Scientist: How does a small helical protein cover a surface that mixes greasy side chains with charges and exposed backbone, without stranding polar groups away from water? That is the problem on the PRC barrel domain of ribosome maturation factor RimM from Acholeplasma laidlawii.

The target is: SDAFHLPKLIGLKVYDQHNYLIGTVLELVDVPQGYLLRILRDDNGKTVLIPFIDKFIKSVDETSIHIETIEGLI

The starting 73-residue minibinder is: MSRAELERHLRALGARYAPEIGVNPAEQARAERTIDAVLRYADRMGPSTEQDYKDLPFIVLVVFLSILQDRRQ

Here is the predicted structure of the unmutated complex.
Amino acid sequence: SDAFHLPKLIGLKVYDQHNYLIGTVLELVDVPQGYLLRILRDDNGKTVLIPFIDKFIKSVDETSIHIETIEGLI
Amino acid sequence: MSRAELERHLRALGARYAPEIGVNPAEQARAERTIDAVLRYADRMGPSTEQDYKDLPFIVLVVFLSILQDRRQ
């Protein structure tokens, strides 16, 4: 679907379910199974991949993405 | 998909990546724990959410790719 403007996600701040700032969306990775967000982490300068699916992505606005992680999987 | 189909899919995914991930035993153990954790999560979801099983292999795939990405950083 075209419900989101995918390029607008780059640069958004990513917060977890506790409103802790995880980092910033660095790029979108297109794989056969869907899209991944590559997040540049603020705490260590490394990147992590987050699947762009409803189970993880709880809201998206103009400046931020709020996610819910599953312990043991991220 | 069914719970049985989910498990077969996850085990096949694990076997697909075991040659590369398994060069590091700790990472292989994490990969195996990830499969088990996702299966336990699926069991907690119950029958009314079987449609949601379709995204679970993608979650496992992302963890495996993150393991391999971390080696390159």
């Amino acid at each position: 679907s075209d419900a989101f403007h995918l390029p607008k996600l780059i640069g958004l701040k990513v917060y977890d379910q506790h409103n802790y700032l995880i980092g910033t969306v660095l790029e979108l990775v297109d794989v056969p199974q869907g899209y991944l967000l590559r997040i540049l982490r603020d705490d260590n300068g490394k990147t992590v991949l987050i699947p762009f699916i409803d189970k993880f992505i709880k809201s998206v606005d103009e400046t931020s993405i709020h996610i819910e992680t599953i312990e043991g999987l991220i | 998909m069914s719970r049985a189909e989910l498990e077969r899919h996850l085990r096949a995914l694990g076997a697909r990546y075991a040659p590369e991930i398994g060069v590091n035993p700790a990472e292989q153990a994490r990969a195996e724990r990830t499969i088990d954790a996702v299966l336990r999560y699926a069991d907690r979801m119950g029958p009314s959410t079987e449609q949601d099983y379709k995204d679970l292999p993608f979650i496992v795939l992302v963890v495996f790719l993150s393991i391999l990405q971390d080696r390159r950083q």

Colleague: Every structure and binding effect here is computed, with nothing measured. The starting binder has no reliable placement on the target, so its contacts are unknown.

Scientist: Take binder edit Gln73Leu, at the tail. Gain, loss or no change?

Colleague: A predicted loss. Neither the amide nor the greasy version settles on the target, so contacts offer no explanation.

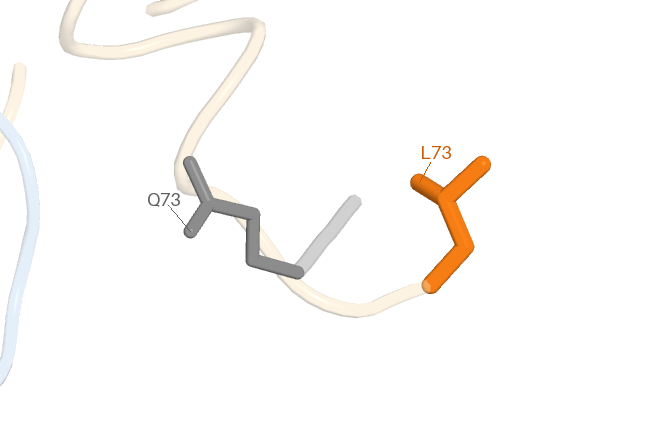
Gln73Leu, with the old binder overlaid on the new pose and no target residue near enough to draw; close-ups show old side chains gray, new ones orange and target residues blue. These views use one predicted model apiece and draw its polar contacts as dashes; the discussion ignores those that don't recur across predictions.

Scientist: Which way does binding move with Asp52Asn/Phe58Met, both in helix 3?

Colleague: Downward, in the prediction. A charge and an aromatic ring disappear together, and the placement stays uncertain, so neither can be singled out.

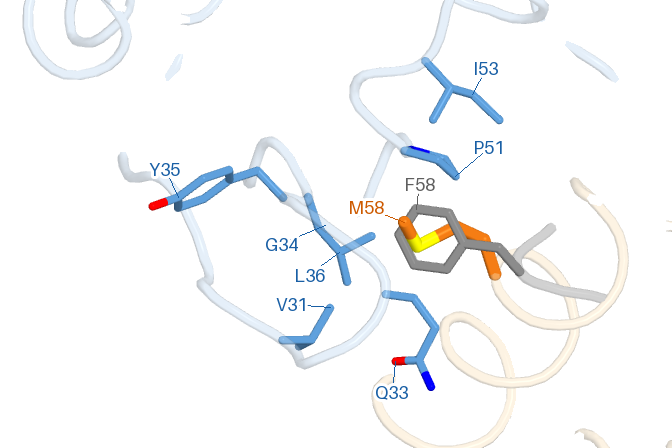
Phe58Met, with target residues including Val31, Leu36 and Pro51.

Scientist: Would Phe58Trp alone, enlarging the ring, lose grip?

Colleague: Yes, its modelled grip loosens. No dependable pose emerges, but being aromatic is apparently not enough here.

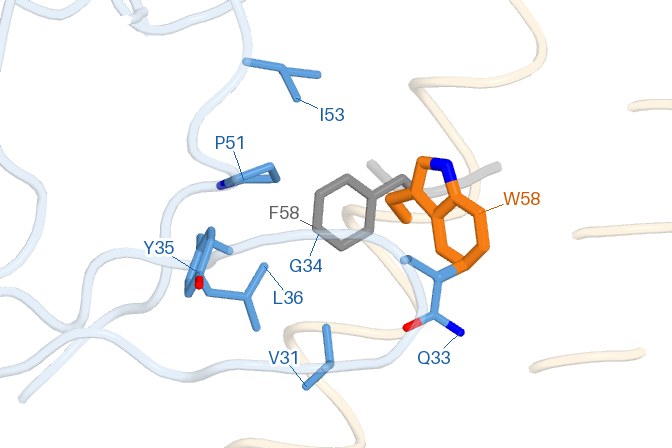
Phe58Trp, with target residues including Gln33, Gly34 and Tyr35.

Scientist: Gain, loss or no change from Phe58Asp?

Colleague: A computed loss, again without a trustworthy pose. A carboxylate is costly to take out of water, which could matter if this position needs burying.

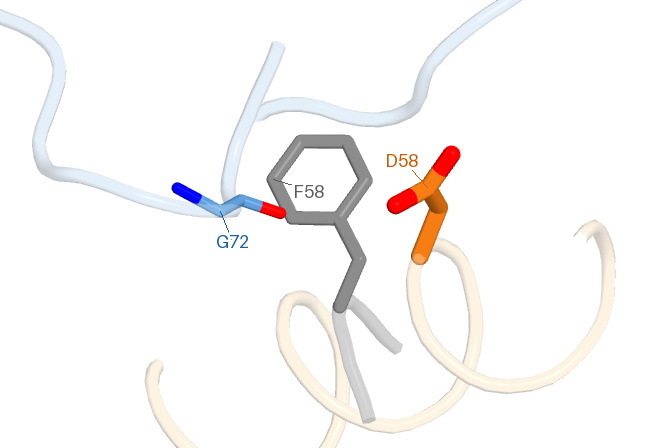
Phe58Asp and target Gly72, with the old binder overlaid on the new pose.

Scientist: What direction for Tyr41Phe/Phe58Met, spanning helices 2 and 3?

Colleague: Predicted binding deteriorates, and the contacts remain unresolved. Both candidates containing Met58 fare worse, though neither isolates it, and this one also loses a hydroxyl.

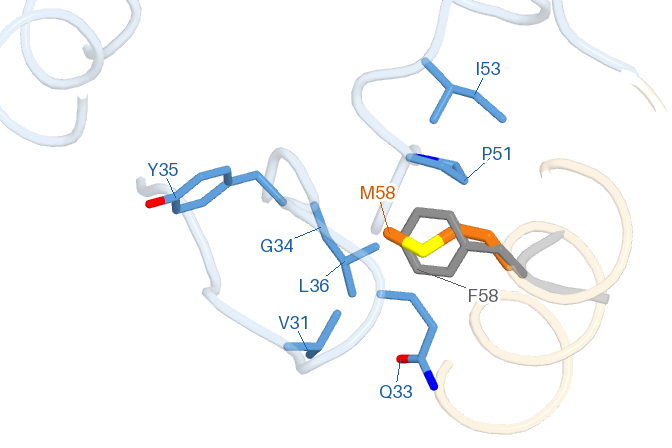
Phe58Met, with target residues including Leu36, Pro51 and Ile53.

Scientist: Would Leu61Tyr/Gln73Trp, adding rings to helix 3 and the tail, loosen the grip?

Colleague: No, the expected grip stays about the same. The extra aromatic surface brings no definite placement, and the pair is not kept.

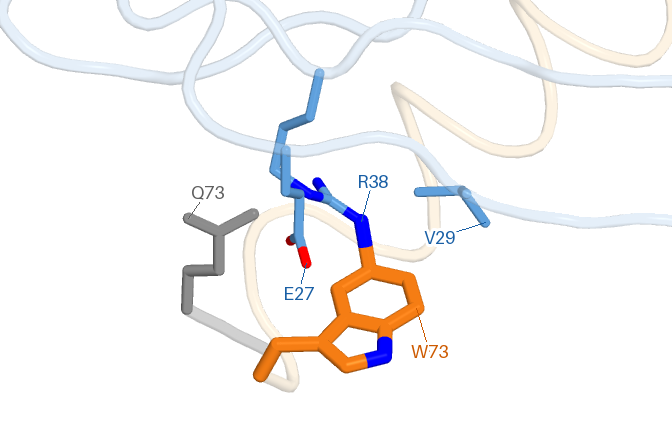
Gln73Trp and target Glu27, Val29 and Arg38, with the old binder overlaid on the new pose.

Scientist: Is Phe58Leu/Leu65Ile, in helix 3, a gain, a loss or neither?

Colleague: A predicted loss, with the pose still unsettled. Both positions stay hydrophobic, so size or shape may matter.

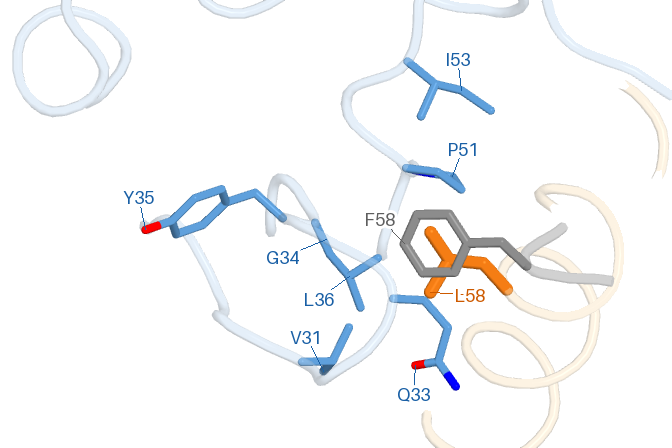
Phe58Leu, with target residues including Val31, Leu36 and Ile53.

Scientist: Where does Ile59Met/Val62Ile, on the same helix, take binding?

Colleague: Downward, as modelled. Methionine adds flexibility and isoleucine adds bulk, but there are no reliable contacts to say which matters.

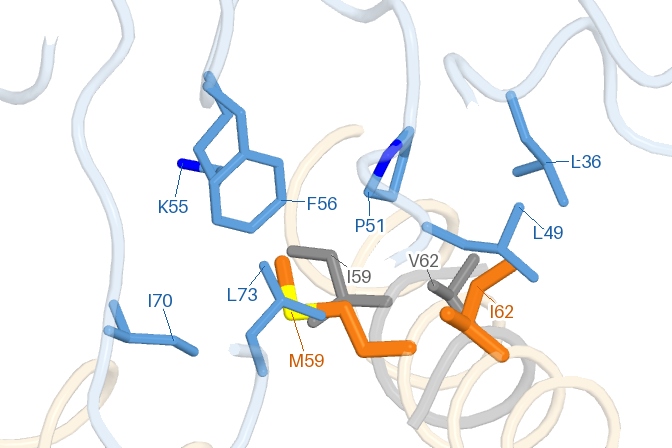
Ile59Met/Val62Ile, with target residues including Leu49, Pro51 and Phe56.

Scientist: Would Val62Leu/Gln69Leu, making helix 3 greasier, lose grip?

Colleague: Yes, its predicted grip slackens. The binder still finds no clear seat, so the cause remains open.

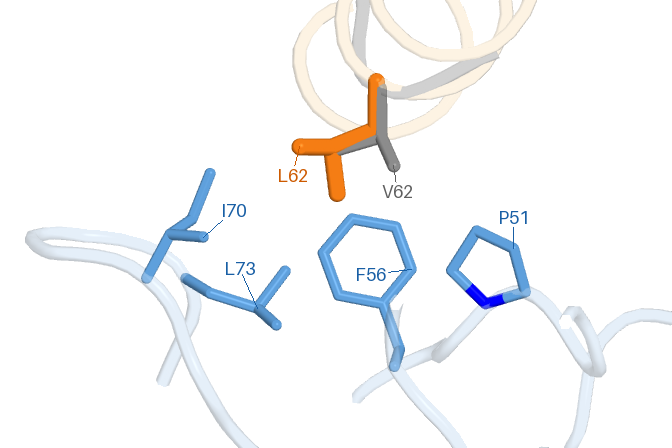
Val62Leu and target Pro51, Phe56, Ile70 and Leu73, with the old binder overlaid on the new pose.

Scientist: Gain, loss or no change from Ile59Phe/Ser66Val, also in helix 3?

Colleague: A computed loss. Added hydrophobic bulk leaves the placement uncertain, and the starting sequence remains the running best.

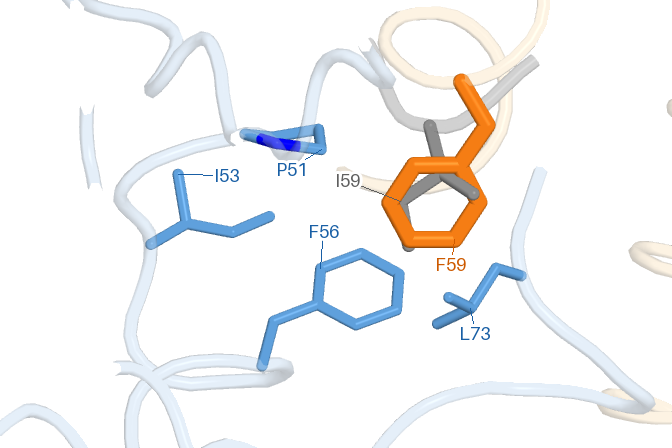
Ile59Phe, with target Pro51, Ile53, Phe56 and Leu73.

Scientist: Which way does binding go with Pro19Ala, in helix 1?

Colleague: Sharply upward in the prediction, making this the running best. The binder now has a credible pose, yet its Ala19 makes no consistent contact with the target. Proline lacks the backbone NH used in helical hydrogen bonds, so I infer that alanine helps indirectly, by steadying the fold that presents the other helices.

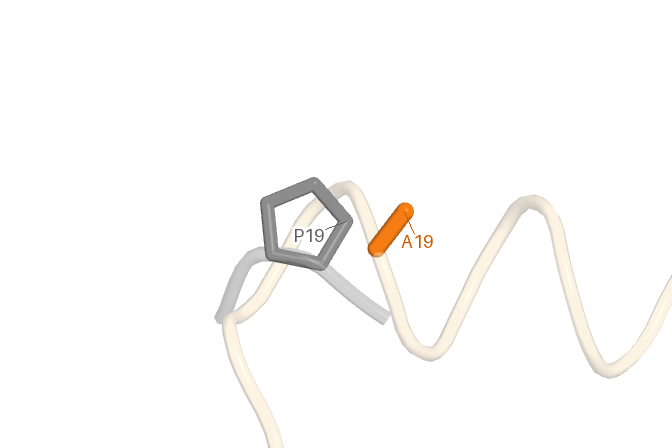
Pro19Ala, with no target residue near enough to draw.

Scientist: With Ala19 carried forward, would Phe58Thr lose grip?

Colleague: Binder Phe58 lies against target Val31, Gln33, Gly34, Leu36, Pro51 and Ile53. And yes, the modelled grip loosens greatly. Threonine reaches only target Gln33, probably being too small and polar to cover this mostly nonpolar patch.

Elsewhere, binder Arg30 and Val63 lose target Gly72 and Leu73, respectively. Binder Tyr41 gains packing with target Glu68 and hydrogen bonds to target Lys58 and the Lys55 backbone, apparently without compensating.

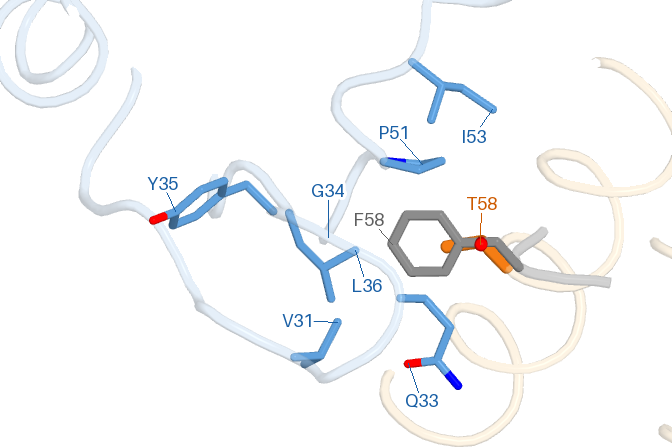
Phe58Thr, with target residues including Val31, Gln33, Leu36 and Pro51.

Scientist: Gain, loss or no change from Arg30Pro/Leu65Ile?

Colleague: Binder Arg30, in helix 2, touches target Gly72 and hydrogen-bonds to its backbone, while binder Leu65 just grazes target Leu36 and Leu49. The predicted loss is large, and the pose becomes unreliable again. Proline removes the hydrogen-bonding side chain and may disrupt the helix, but Ile65 could contribute, having appeared in an earlier losing pair.

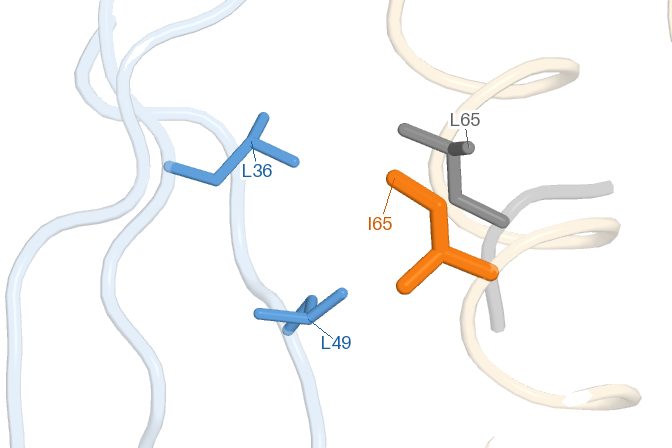
Leu65Ile, with target Leu36 and Leu49.

Scientist: What direction for Ile59Leu/Leu61Tyr?

Colleague: Binder Ile59 rests against target Ile53, Lys55 and Phe56, and binder Leu61 against target Gln33. Computed binding falls steeply. The new Leu59 meets target Pro51 and Phe56, while the new Tyr61 meets target Val31 and Gln33.

Helix 2 contacts shift too: binder Arg44 gains a salt bridge with target Glu68, but binder Thr34 loses its hydrogen bond to the target Glu71 backbone and binder Ala37 leaves target Ile70. The altered shapes may seat the whole binder less well, though neither edit is isolated.

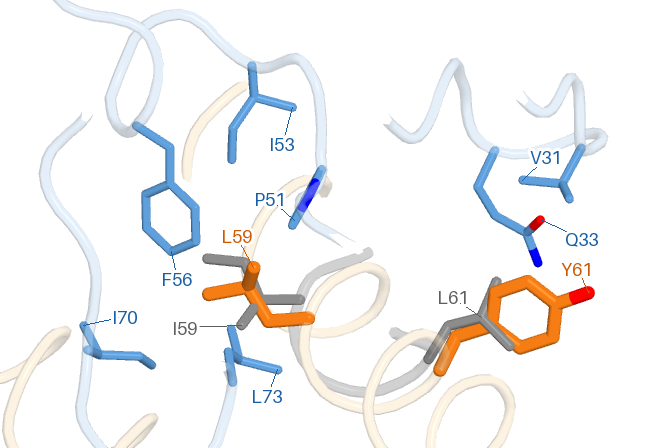
Ile59Leu/Leu61Tyr, with target residues including Val31, Gln33, Pro51 and Phe56.

Scientist: Would Ala37Arg/Gln69Asn lose grip?

Colleague: Binder Ala37, in helix 2, touches target Ile70. Binder Gln69, in helix 3, leans on target Thr47 and hydrogen-bonds to its side chain, its backbone and target Arg38. No, the predicted grip tightens, and both edits join the running best.

The new Arg37 keeps target Ile70 and adds packing and a salt bridge with target Glu71. The shorter Asn69 preserves the hydrogen bonds and now rests on target Leu49. Charge pairing or a snugger amide could each help, but other contacts move too. Binder Tyr41 gains hydrogen bonds to target Lys58 and the Lys55 backbone, while binder Arg40 gives up its own salt bridge with target Glu71.

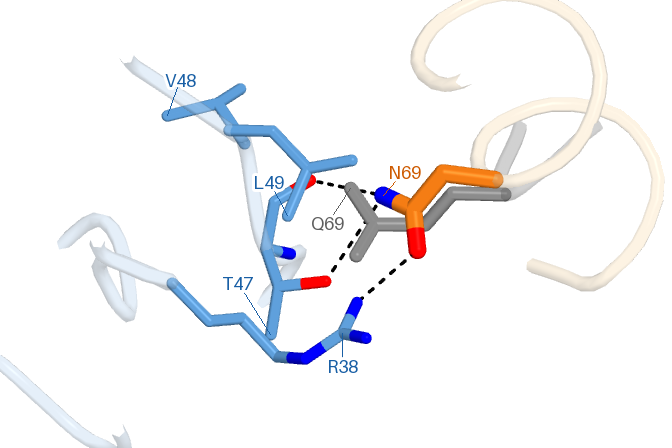
Gln69Asn, with target Arg38, Thr47, Val48 and Leu49.

Scientist: Gain, loss or no change from Thr34Leu/Gly46Lys?

Colleague: Binder Thr34, in helix 2, sits against target Gly72, while binder Gly46, in a loop, has no lasting target contact. This is a predicted gain, and both edits are kept. Leu34 still covers that glycine, and Lys46 finds no steady partner.

Binder Arg37 trades its salt bridge with target Glu71 for a hydrogen bond to that residue's backbone. Binder Tyr41 loses its newly gained hydrogen bonds but meets target Phe56, and binder Asp52 settles against target Lys55. Leucine favors helices more than threonine and may cover the glycine better, though an indirect effect of the lysine is also possible.

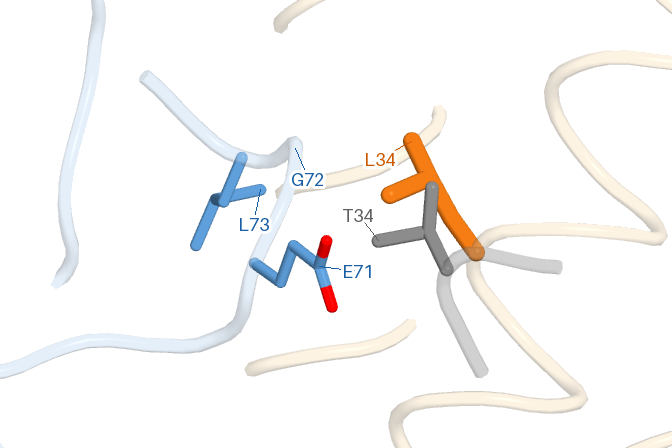
Thr34Leu, with target Glu71, Gly72 and Leu73.

Scientist: Which candidate is best overall?

Colleague: Pro19Ala/Thr34Leu/Ala37Arg/Gly46Lys/Gln69Asn, which has a confidently modelled interface and is predicted to bind far better than the start.

Its sequence is: MSRAELERHLRALGARYAAEIGVNPAEQARAERLIDRVLRYADRMKPSTEQDYKDLPFIVLVVFLSILNDRRQ

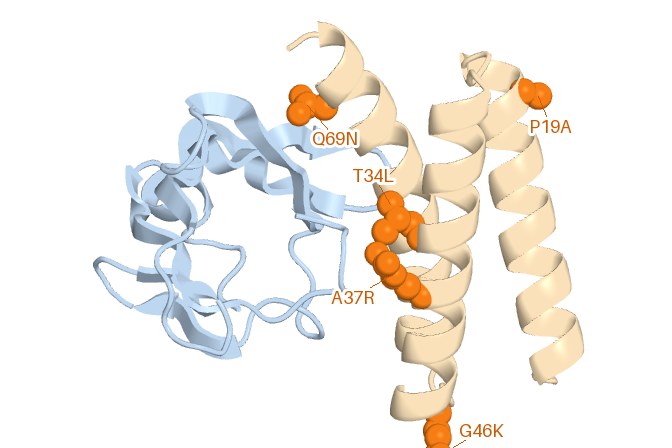
The whole final complex, with the target pale blue, the binder pale orange and side chains that differ from the start as orange spheres.

Scientist: So what does this target want from a binder?

Colleague: The predictions favor a closely fitted hydrophobic center on helix 3. Binder Phe58 spans the patch around target Val31, Leu36 and Pro51. Binder Ile59 meets target Ile53, Phe56 and Ile70, and binder Val62 meets target Leu49 and Pro51. From helix 2, Leu34, Val38 and Tyr41 extend that cover over target Gly72, Ile70 and Phe56.

Around it, they favor matched polar groups: binder Asp52 and Asp55 pairing with target Lys55, binder Arg37 reaching the target Glu71 backbone, and an amide at binder position 69 bonding to target Arg38 and Thr47. Binder Gln73 also bonds to that threonine, while binder Arg72 sits near target Arg38, a possible repulsion.

They disfavor proline at binder position 19, and possibly at 30. They also disfavor every replacement tried for binder Phe58, and reshaping binder Ile59 or Val62, though the evidence on those two comes only from paired edits. Above all, they seem to favor well-formed helices, even where those never touch the target.